The target is a DUF1870 family protein from Streptomyces.

Target sequence: MTPAAFKTTREMLGLSDGWLADHLGVSSRTVRNWEAGKYPVPHGVEVQMDALKRETRAEVDRLVASLHGKPAPQLATYRNDADYQAANPESKFPASWHRAVVARVALQMPAVGIVYAEENAGLKDGE

Starting minibinder sequence: NIAKEIQKPIIALFDLAVAGERPLVKRLKELKAEGASKEAIKEVKDQLEIIYDILDNLHIALEAAKKLQRKLDGEPN

Computed backbone of the complex, before any changes:
């Protein structure tokens, strides 16, 4: 995995250096040095990045399937981690990841309305 | 060629150094969460700095091995 591929994958998933460092059990310094190309990305880290991509794709696919055929689909997302984790207590991901997921759903389904959850109280993902 | 054979153990040492980082990062988080002394935290940070010194030296070695590879592969003048 090249430094460019590592950085673009992290950014594409909406994950900060700090979140990814925490997930991988390393420091933010090590993440930044992988992105800079100072350290080669370990194969085990590449496998973990691929797993994060698969989890993200699976959630995009789930949301697309749940919205399919709806005449005015809306999808809630979140301003911050506190709001996201309150609504999704079992998720390990930050709100920025969820916004990246929702962005990908909207690319496949241009008619999807995206709102913050507080703007549409009671709305749930897949409505 | 010998330059490629030199790179393999250097890359393996990168992997080992990252594996050594993980328990120290975990320990540092635990000490901070329990409000441990500055001295206890500093000891773990000093060990992490040694890991980063190893990684920085492995970077220098890897770059030298890549330079040798380019010369053996007939890099243009």
């Amino acid at each position: 995995m090249t430094p460019a591929a590592f950085k673009t994958t992290r950014e594409m998933l909406g994950l900060s250096d700090g979140w990814l460092a925490d997930h991988l059990g390393v420091s933010s310094r090590t993440v930044r040095n992988w992105e800079a190309g100072k350290y080669p990305v370990p194969h085990g880290v590449e496998v973990q990045m691929d797993a994060l991509k698969r989890e993200t794709r699976a959630e995009v696919d789930r949301l697309v399937a749940s919205l399919h055929g709806k005449p005015a689909p809306q999808l809630a997302t979140y301003r911050n981690d506190a709001d996201y984790q309150a609504a999704n207590p079992e998720s390990k991901f930050p709100a920025s990841w969820h916004r990246a997921v929702v962005a990908r759903v909207a690319l496949q389904m241009p008619a999807v309305g995206i709102v913050y959850a507080e703007e549409n109280a009671g709305l749930k993902d897949g409505e | 060629n010998i330059a490629k054979e030199i790179q393999k153990p250097i890359i393996a040492l990168f992997d080992l150094a990252v594996a050594g980082e993980r328990p120290l990062v975990k320990r540092l988080k635990e000490l901070k969460a329990e409000g441990a002394s500055k001295e206890a935290i500093k000891e773990v940070k000093d060990q992490l700095e040694i890991i980063y010194d190893i990684l920085d030296n492995l970077h220098i070695a890897l770059e030298a091995a890549k330079k040798l590879q380019r010369k053996l592969d007939g890099e243009p003048n």

All structures and effects on binding described here were computed rather than measured, and reflect how a structure prediction model judged the interface.

The first round made D15I/E21Y in the binder's first helix. D15 had only grazed target P42, whereas E21 lay against target V26 and hydrogen-bonded to T30 and to the side chain and backbone of S27. Predicted affinity was far lower, and the starting design remained the template. The variant could not be placed with confidence, perhaps because a bulky tyrosine could not reproduce the carboxylate's hydrogen bonds.

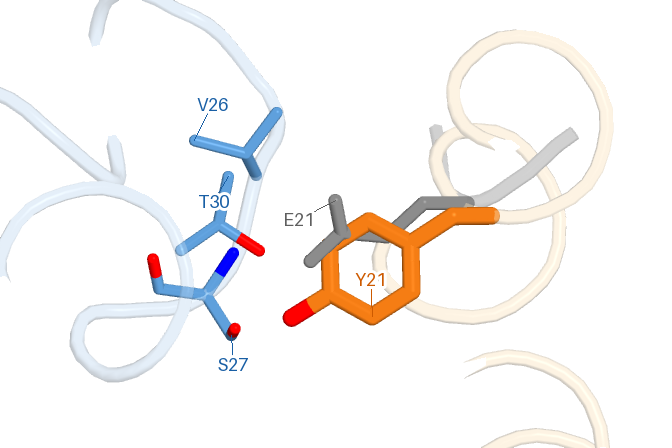
E21Y, overlaid on the earlier pose beside target V26, S27 and T30, with the old side chain gray, the new one orange and target residues blue. Each close-up shows one of several predicted models, with close polar atoms joined by dashes; the discussion ignores those that don't recur across predictions.

Round two introduced E43K/Y52W in the second helix. E43 had no lasting contact with the target, while Y52 hydrogen-bonded to target S27 and rested on R29. The modelled interaction got stronger, and this variant became the template. K43 stayed clear of the target, and W52 packed against S27 and R29. Broader ring contact may have outweighed the loss of both the hydrogen bond and binder E49's salt bridge to R29.

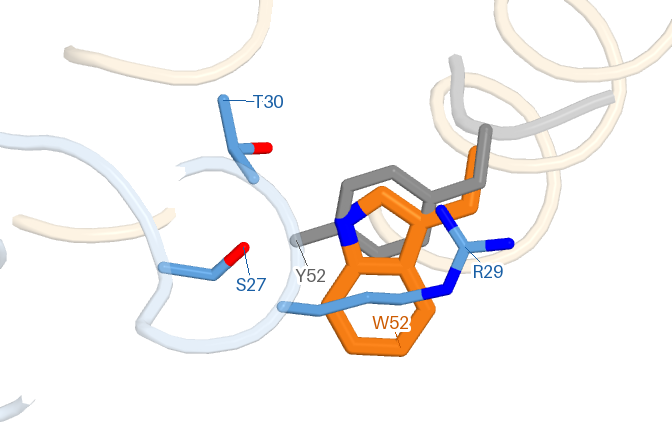
Y52W with target S27, R29 and T30.

Next came E21S/W52N, replacing the glutamate bonded to target S27 and T30 and the ring lying on S27 and R29. The variant was predicted to bind much more weakly and was discarded. S21 merely brushed target G25 and V26, and N52 kept only R29. Although binder K29 gained packing against target D22, both new side chains were probably too short to replace the lost contacts.

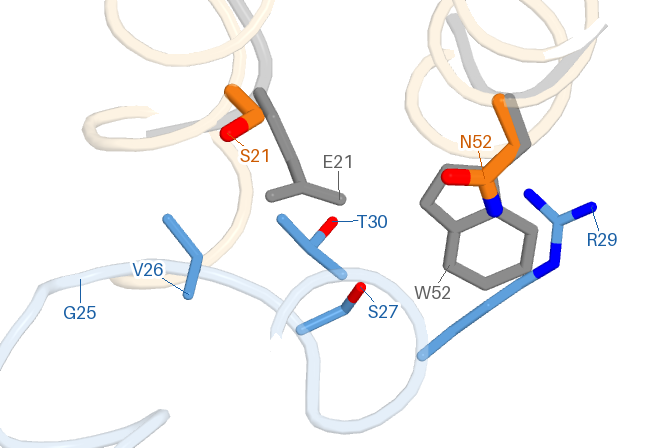
W52N and E21S with target G25, V26, S27, R29 and T30.

In round four, F14L/V25I/L55Q altered three hydrophobic residues. F14 had covered target Y39 and P40, V25 had touched target G25 and V26, and L55 had leaned on Y39. The result was far inferior by the score, so the template stood. No reliable pose emerged. Removing a ring and introducing a polar amide may have undermined the packing around Y39, though the isoleucine could also have contributed.

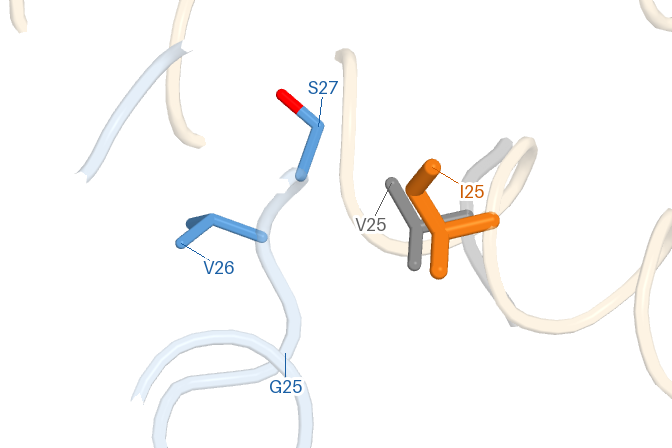
V25I with target G25, V26 and S27.

Round five tested R22M/W52F. Binder R22 had hydrogen-bonded to the backbone of target L24, and W52 had packed on S27 and R29. This design was expected to be a stronger binder and took over as the template. M22 settled against target V26, F52 reached Y39 as well as S27 and R29, and binder E49 regained its salt bridge. The compact ring may have fitted better among these residues, but its effect could not be separated from the methionine's.

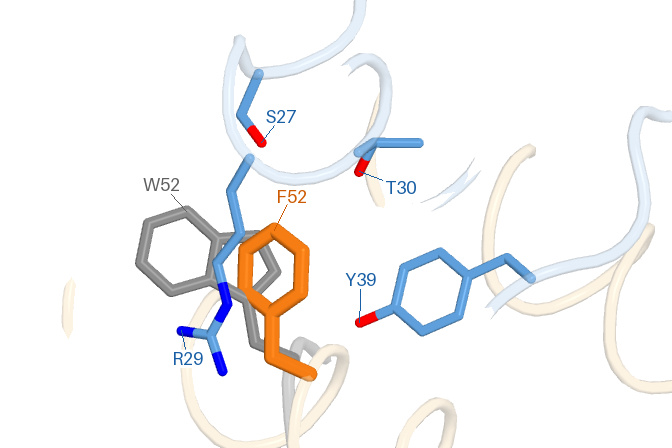
W52F with target S27, R29, T30 and Y39.

The sixth round, E49A/F52I, replaced the acid paired with target R29 and the ring spanning S27, R29 and Y39. Predicted affinity fell sharply, and neither substitution was kept. A49 made no steady contact, I52 touched only R29, and binder L62 came away from target P40. Losing charge pairing and ring packing around the same arginine probably compounded the damage.

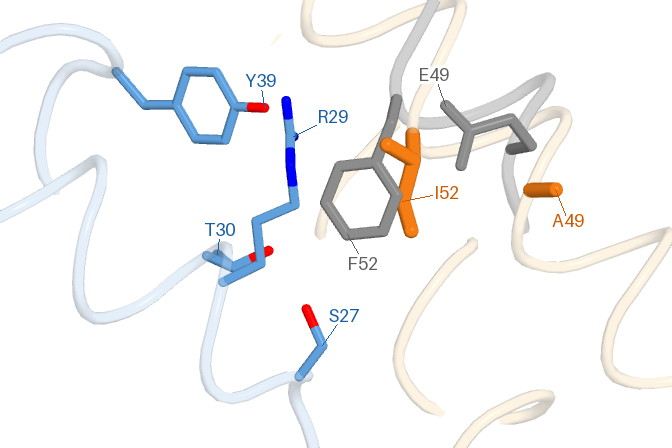
F52I and E49A with target S27, R29, T30 and Y39.

F52T/H59E followed, changing that same ring and a histidine that packed on target K38 and hydrogen-bonded to its backbone. The modelled interaction became much weaker, leaving the template unchanged. T52 retained only R29, and E59 touched K38 without the hydrogen bond. The salt bridges from binder E49 to R29 and binder D56 to K38 also disappeared. Placing an acid near a lysine apparently could not make up for these losses.

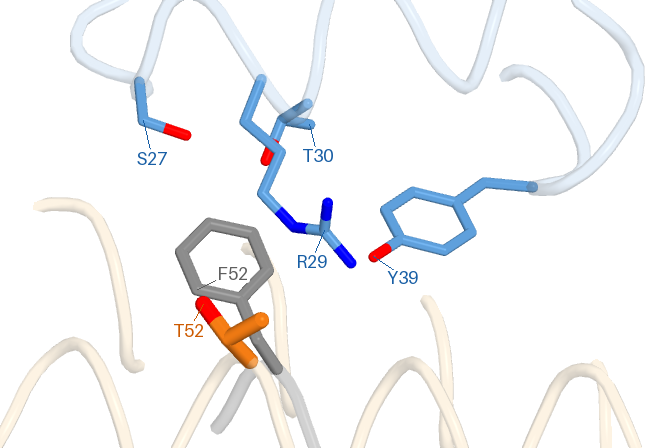
F52T with target S27, R29, T30 and Y39.

Round eight combined V18L/K45E/L55M. V18 had rested on target W34 and L55 on target Y39, while K45 had no persistent partner. The variant was predicted to bind more tightly and became the new template. L18 and M55 kept the same aromatic partners, and E45 stayed out of contact. Binder D56 gained packing against K38, while M22 eased away from V26. The longer hydrophobic side chains may have met the rings more snugly, although the contacts changed too little to establish this.

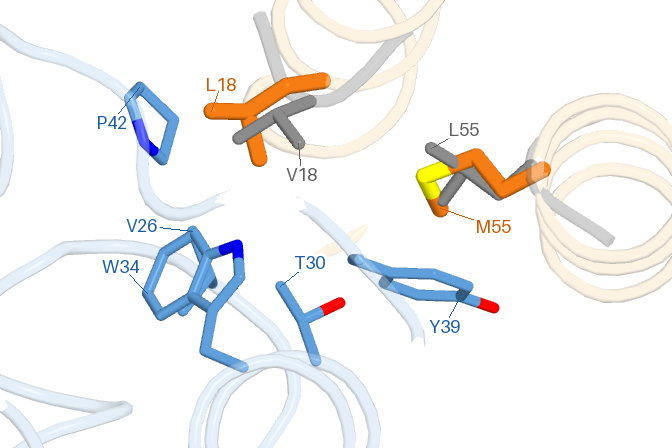
V18L and L55M with target V26, T30, W34, Y39 and P42.

In the ninth round, D15M/M55L replaced the aspartate at the edge of target P42 and the methionine on Y39. The design was inferior by the score and was set aside. M15 packed on target P40 and P42, and L55 still met Y39, but binder F52 lost S27. Extra contact with the prolines was therefore not enough, and the decline was consistent with a preference for methionine at 55.

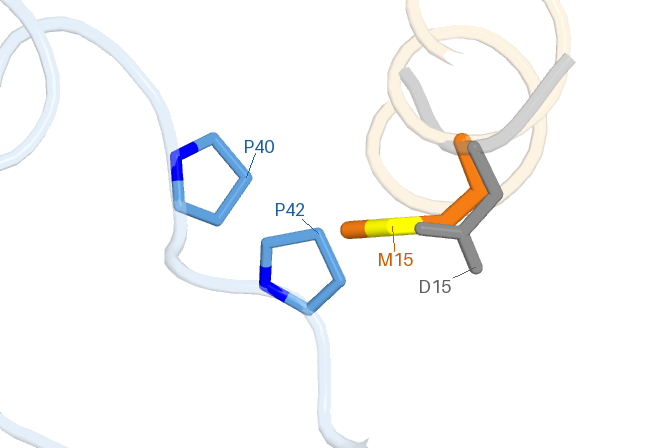
D15M with target P40 and P42.

Round ten made F14M/V25Y/N57Y. F14 had lain on target Y39 and P40, V25 on target V26 and S27, and N57 had no steady contact. Predicted affinity was much lower, and the template was retained. Y25 added target G25 and Y57 found no partner, while M14 only skimmed K38, Y39 and P40. Binder E21 gained a hydrogen bond to S27, but D56 lost its K38 packing and Y39 hydrogen bond. The F14 ring may have been steadying this part of the interface.

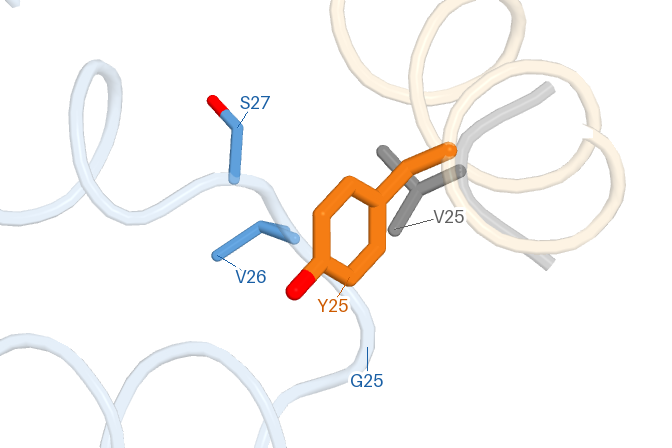
V25Y with target G25, V26 and S27.

D15N/L18I/F52I then changed the residues that grazed target P42, packed on W34, and spanned S27, R29 and Y39, respectively. The variant was expected to be a weaker binder and was not adopted. N15 remained peripheral, I18 reached both W34 and P42, and I52 again held only R29. Binder D56 lost a salt bridge to R29, despite small gains along the first helix. The missing ring was a plausible cause, though the drop was milder than when F52I accompanied E49A.

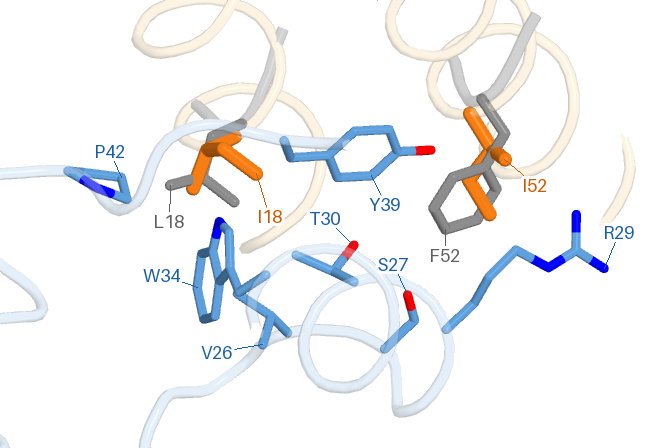
F52I and L18I with target V26, S27, R29, T30, W34, Y39 and P42.

Round twelve, L18K/F52H, exchanged the leucine on target W34 and the phenylalanine on S27, R29 and Y39. The modelled interaction got far weaker, so the template stayed. No trustworthy pose was found. Burying a charged lysine and a polar imidazole where hydrophobic groups had fitted would probably have been costly.

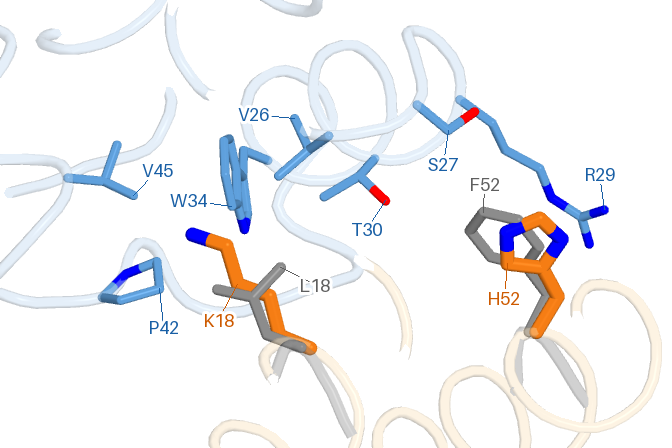
F52H and L18K, overlaid on the earlier pose beside target V26, S27, R29, T30, W34, P42 and V45.

The thirteenth round made E21D/K29E. E21 had hydrogen-bonded to target T30 and the S27 backbone, and binder K29 had formed a salt bridge with target D22. The design was predicted to bind far more weakly and was dropped. The shorter D21 held T30 but missed S27, while E29 placed a negative charge near D22. Repulsion and lost reach probably both counted, outweighing new packing between binder F52 and T30.

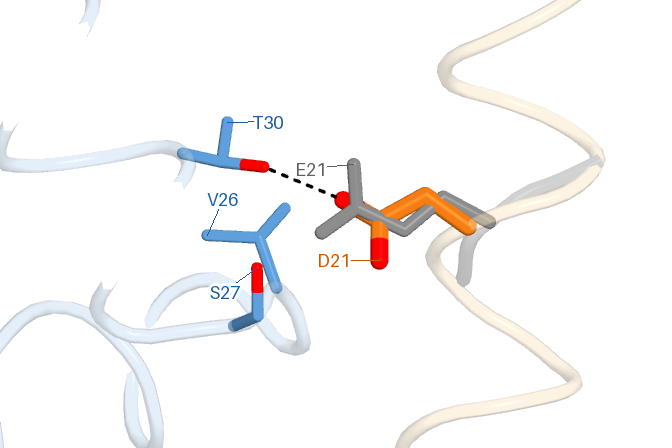
E21D with target V26, S27 and T30.

Round fourteen introduced L18R/E49T/M55V at residues that had packed on target W34, paired with R29 and leaned on Y39, respectively. It was far inferior by the score and left the template in place. R18 touched target V26 and W34, and V55 still met Y39, but T49 lost R29. Binder E21 gained a hydrogen bond to S27. The broken salt bridge and a charge in a hydrophobic site were the likeliest liabilities.

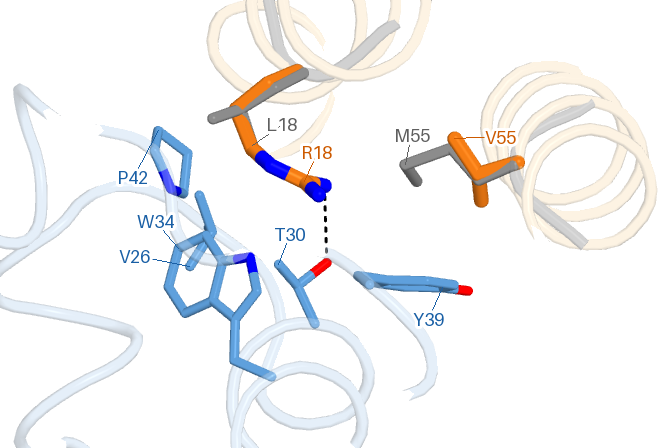
L18R and M55V with target V26, T30, W34, Y39 and P42.

Next was M22K/F52Y/D56E. M22 had only brushed target L24, G25 and V26, and F52 had covered S27, R29 and Y39. D56 had formed salt bridges with target R29 and K38, packed on K38 and hydrogen-bonded to Y39. Predicted affinity dropped steeply, and the variant was rejected. K22 packed on V26, and Y52 hydrogen-bonded to S27, as did binder E21. However, Y52 kept R29 without Y39, and E56 retained only the K38 salt bridge. The longer acid probably fitted aspartate's network poorly.

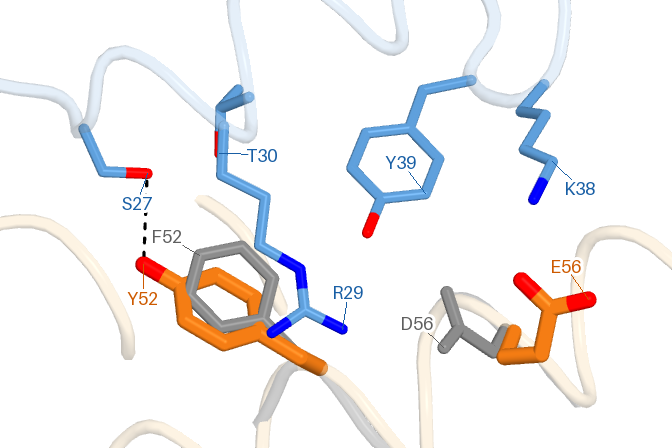
F52Y and D56E with target S27, R29, T30, K38 and Y39.

Round sixteen combined D15L/E21D/F52Y. D15 had bordered target P42, E21 had bonded to S27 and T30, and F52 had packed on S27, R29 and Y39. The variant was expected to be a much weaker binder and was not kept. L15 packed on P42, and Y52 again bonded to S27 and touched R29 without Y39. D21 scarcely reached T30, while binder L18 lost W34 and D56 lost its K38 packing. Shortening residue 21 may have loosened the first helix's hold.

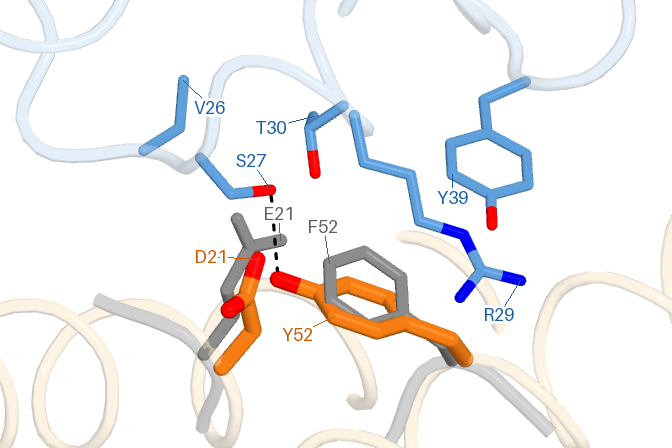
F52Y and E21D with target V26, S27, R29, T30 and Y39.

The best design overall came from round eight and carried V18L/R22M/E43K/K45E/Y52F/L55M. Its interface was confidently modelled, and it was predicted to bind far more tightly than the starting design.

Final sequence: NIAKEIQKPIIALFDLALAGEMPLVKRLKELKAEGASKEAIKKVEDQLEIIFDIMDNLHIALEAAKKLQRKLDGEPN

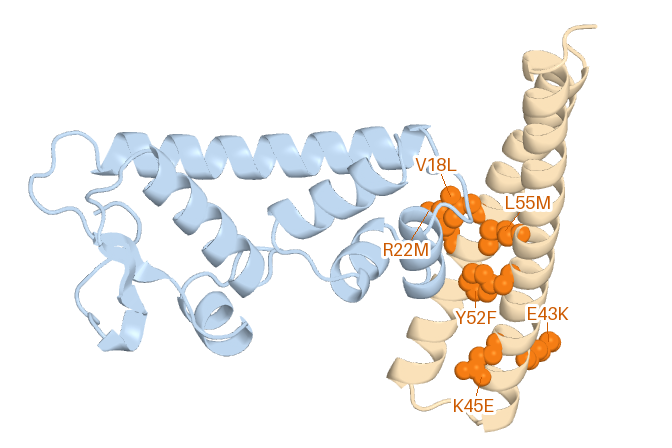
The final complex, with the target pale blue, the binder pale orange and side chains that differ from the start as orange spheres.

Because substitutions always came in groups, preferences at individual positions remained inferences. The predictions favored hydrophobic binder side chains on the target's rings: F14 on Y39 and P40, L18 on W34, and M55 on Y39. They also favored phenylalanine at 52, spanning target S27, R29 and Y39, and retained binder V25 against target V26 and S27.

The favored polar residues combined suitable charge with suitable length. Binder E21 reached target S27 and T30, K29 paired with target D22, and E49 paired with target R29. Binder D56 linked target R29, K38 and Y39, while H59 held the K38 backbone.

The predictions argued against charges at binder position 18, small or polar replacements for F52, and removing the F14 ring or the E49 acid. They likewise disfavored shortening E21, lengthening D56 and placing an acid opposite target D22. Added hydrophobic contact at position 15 never compensated for losses elsewhere.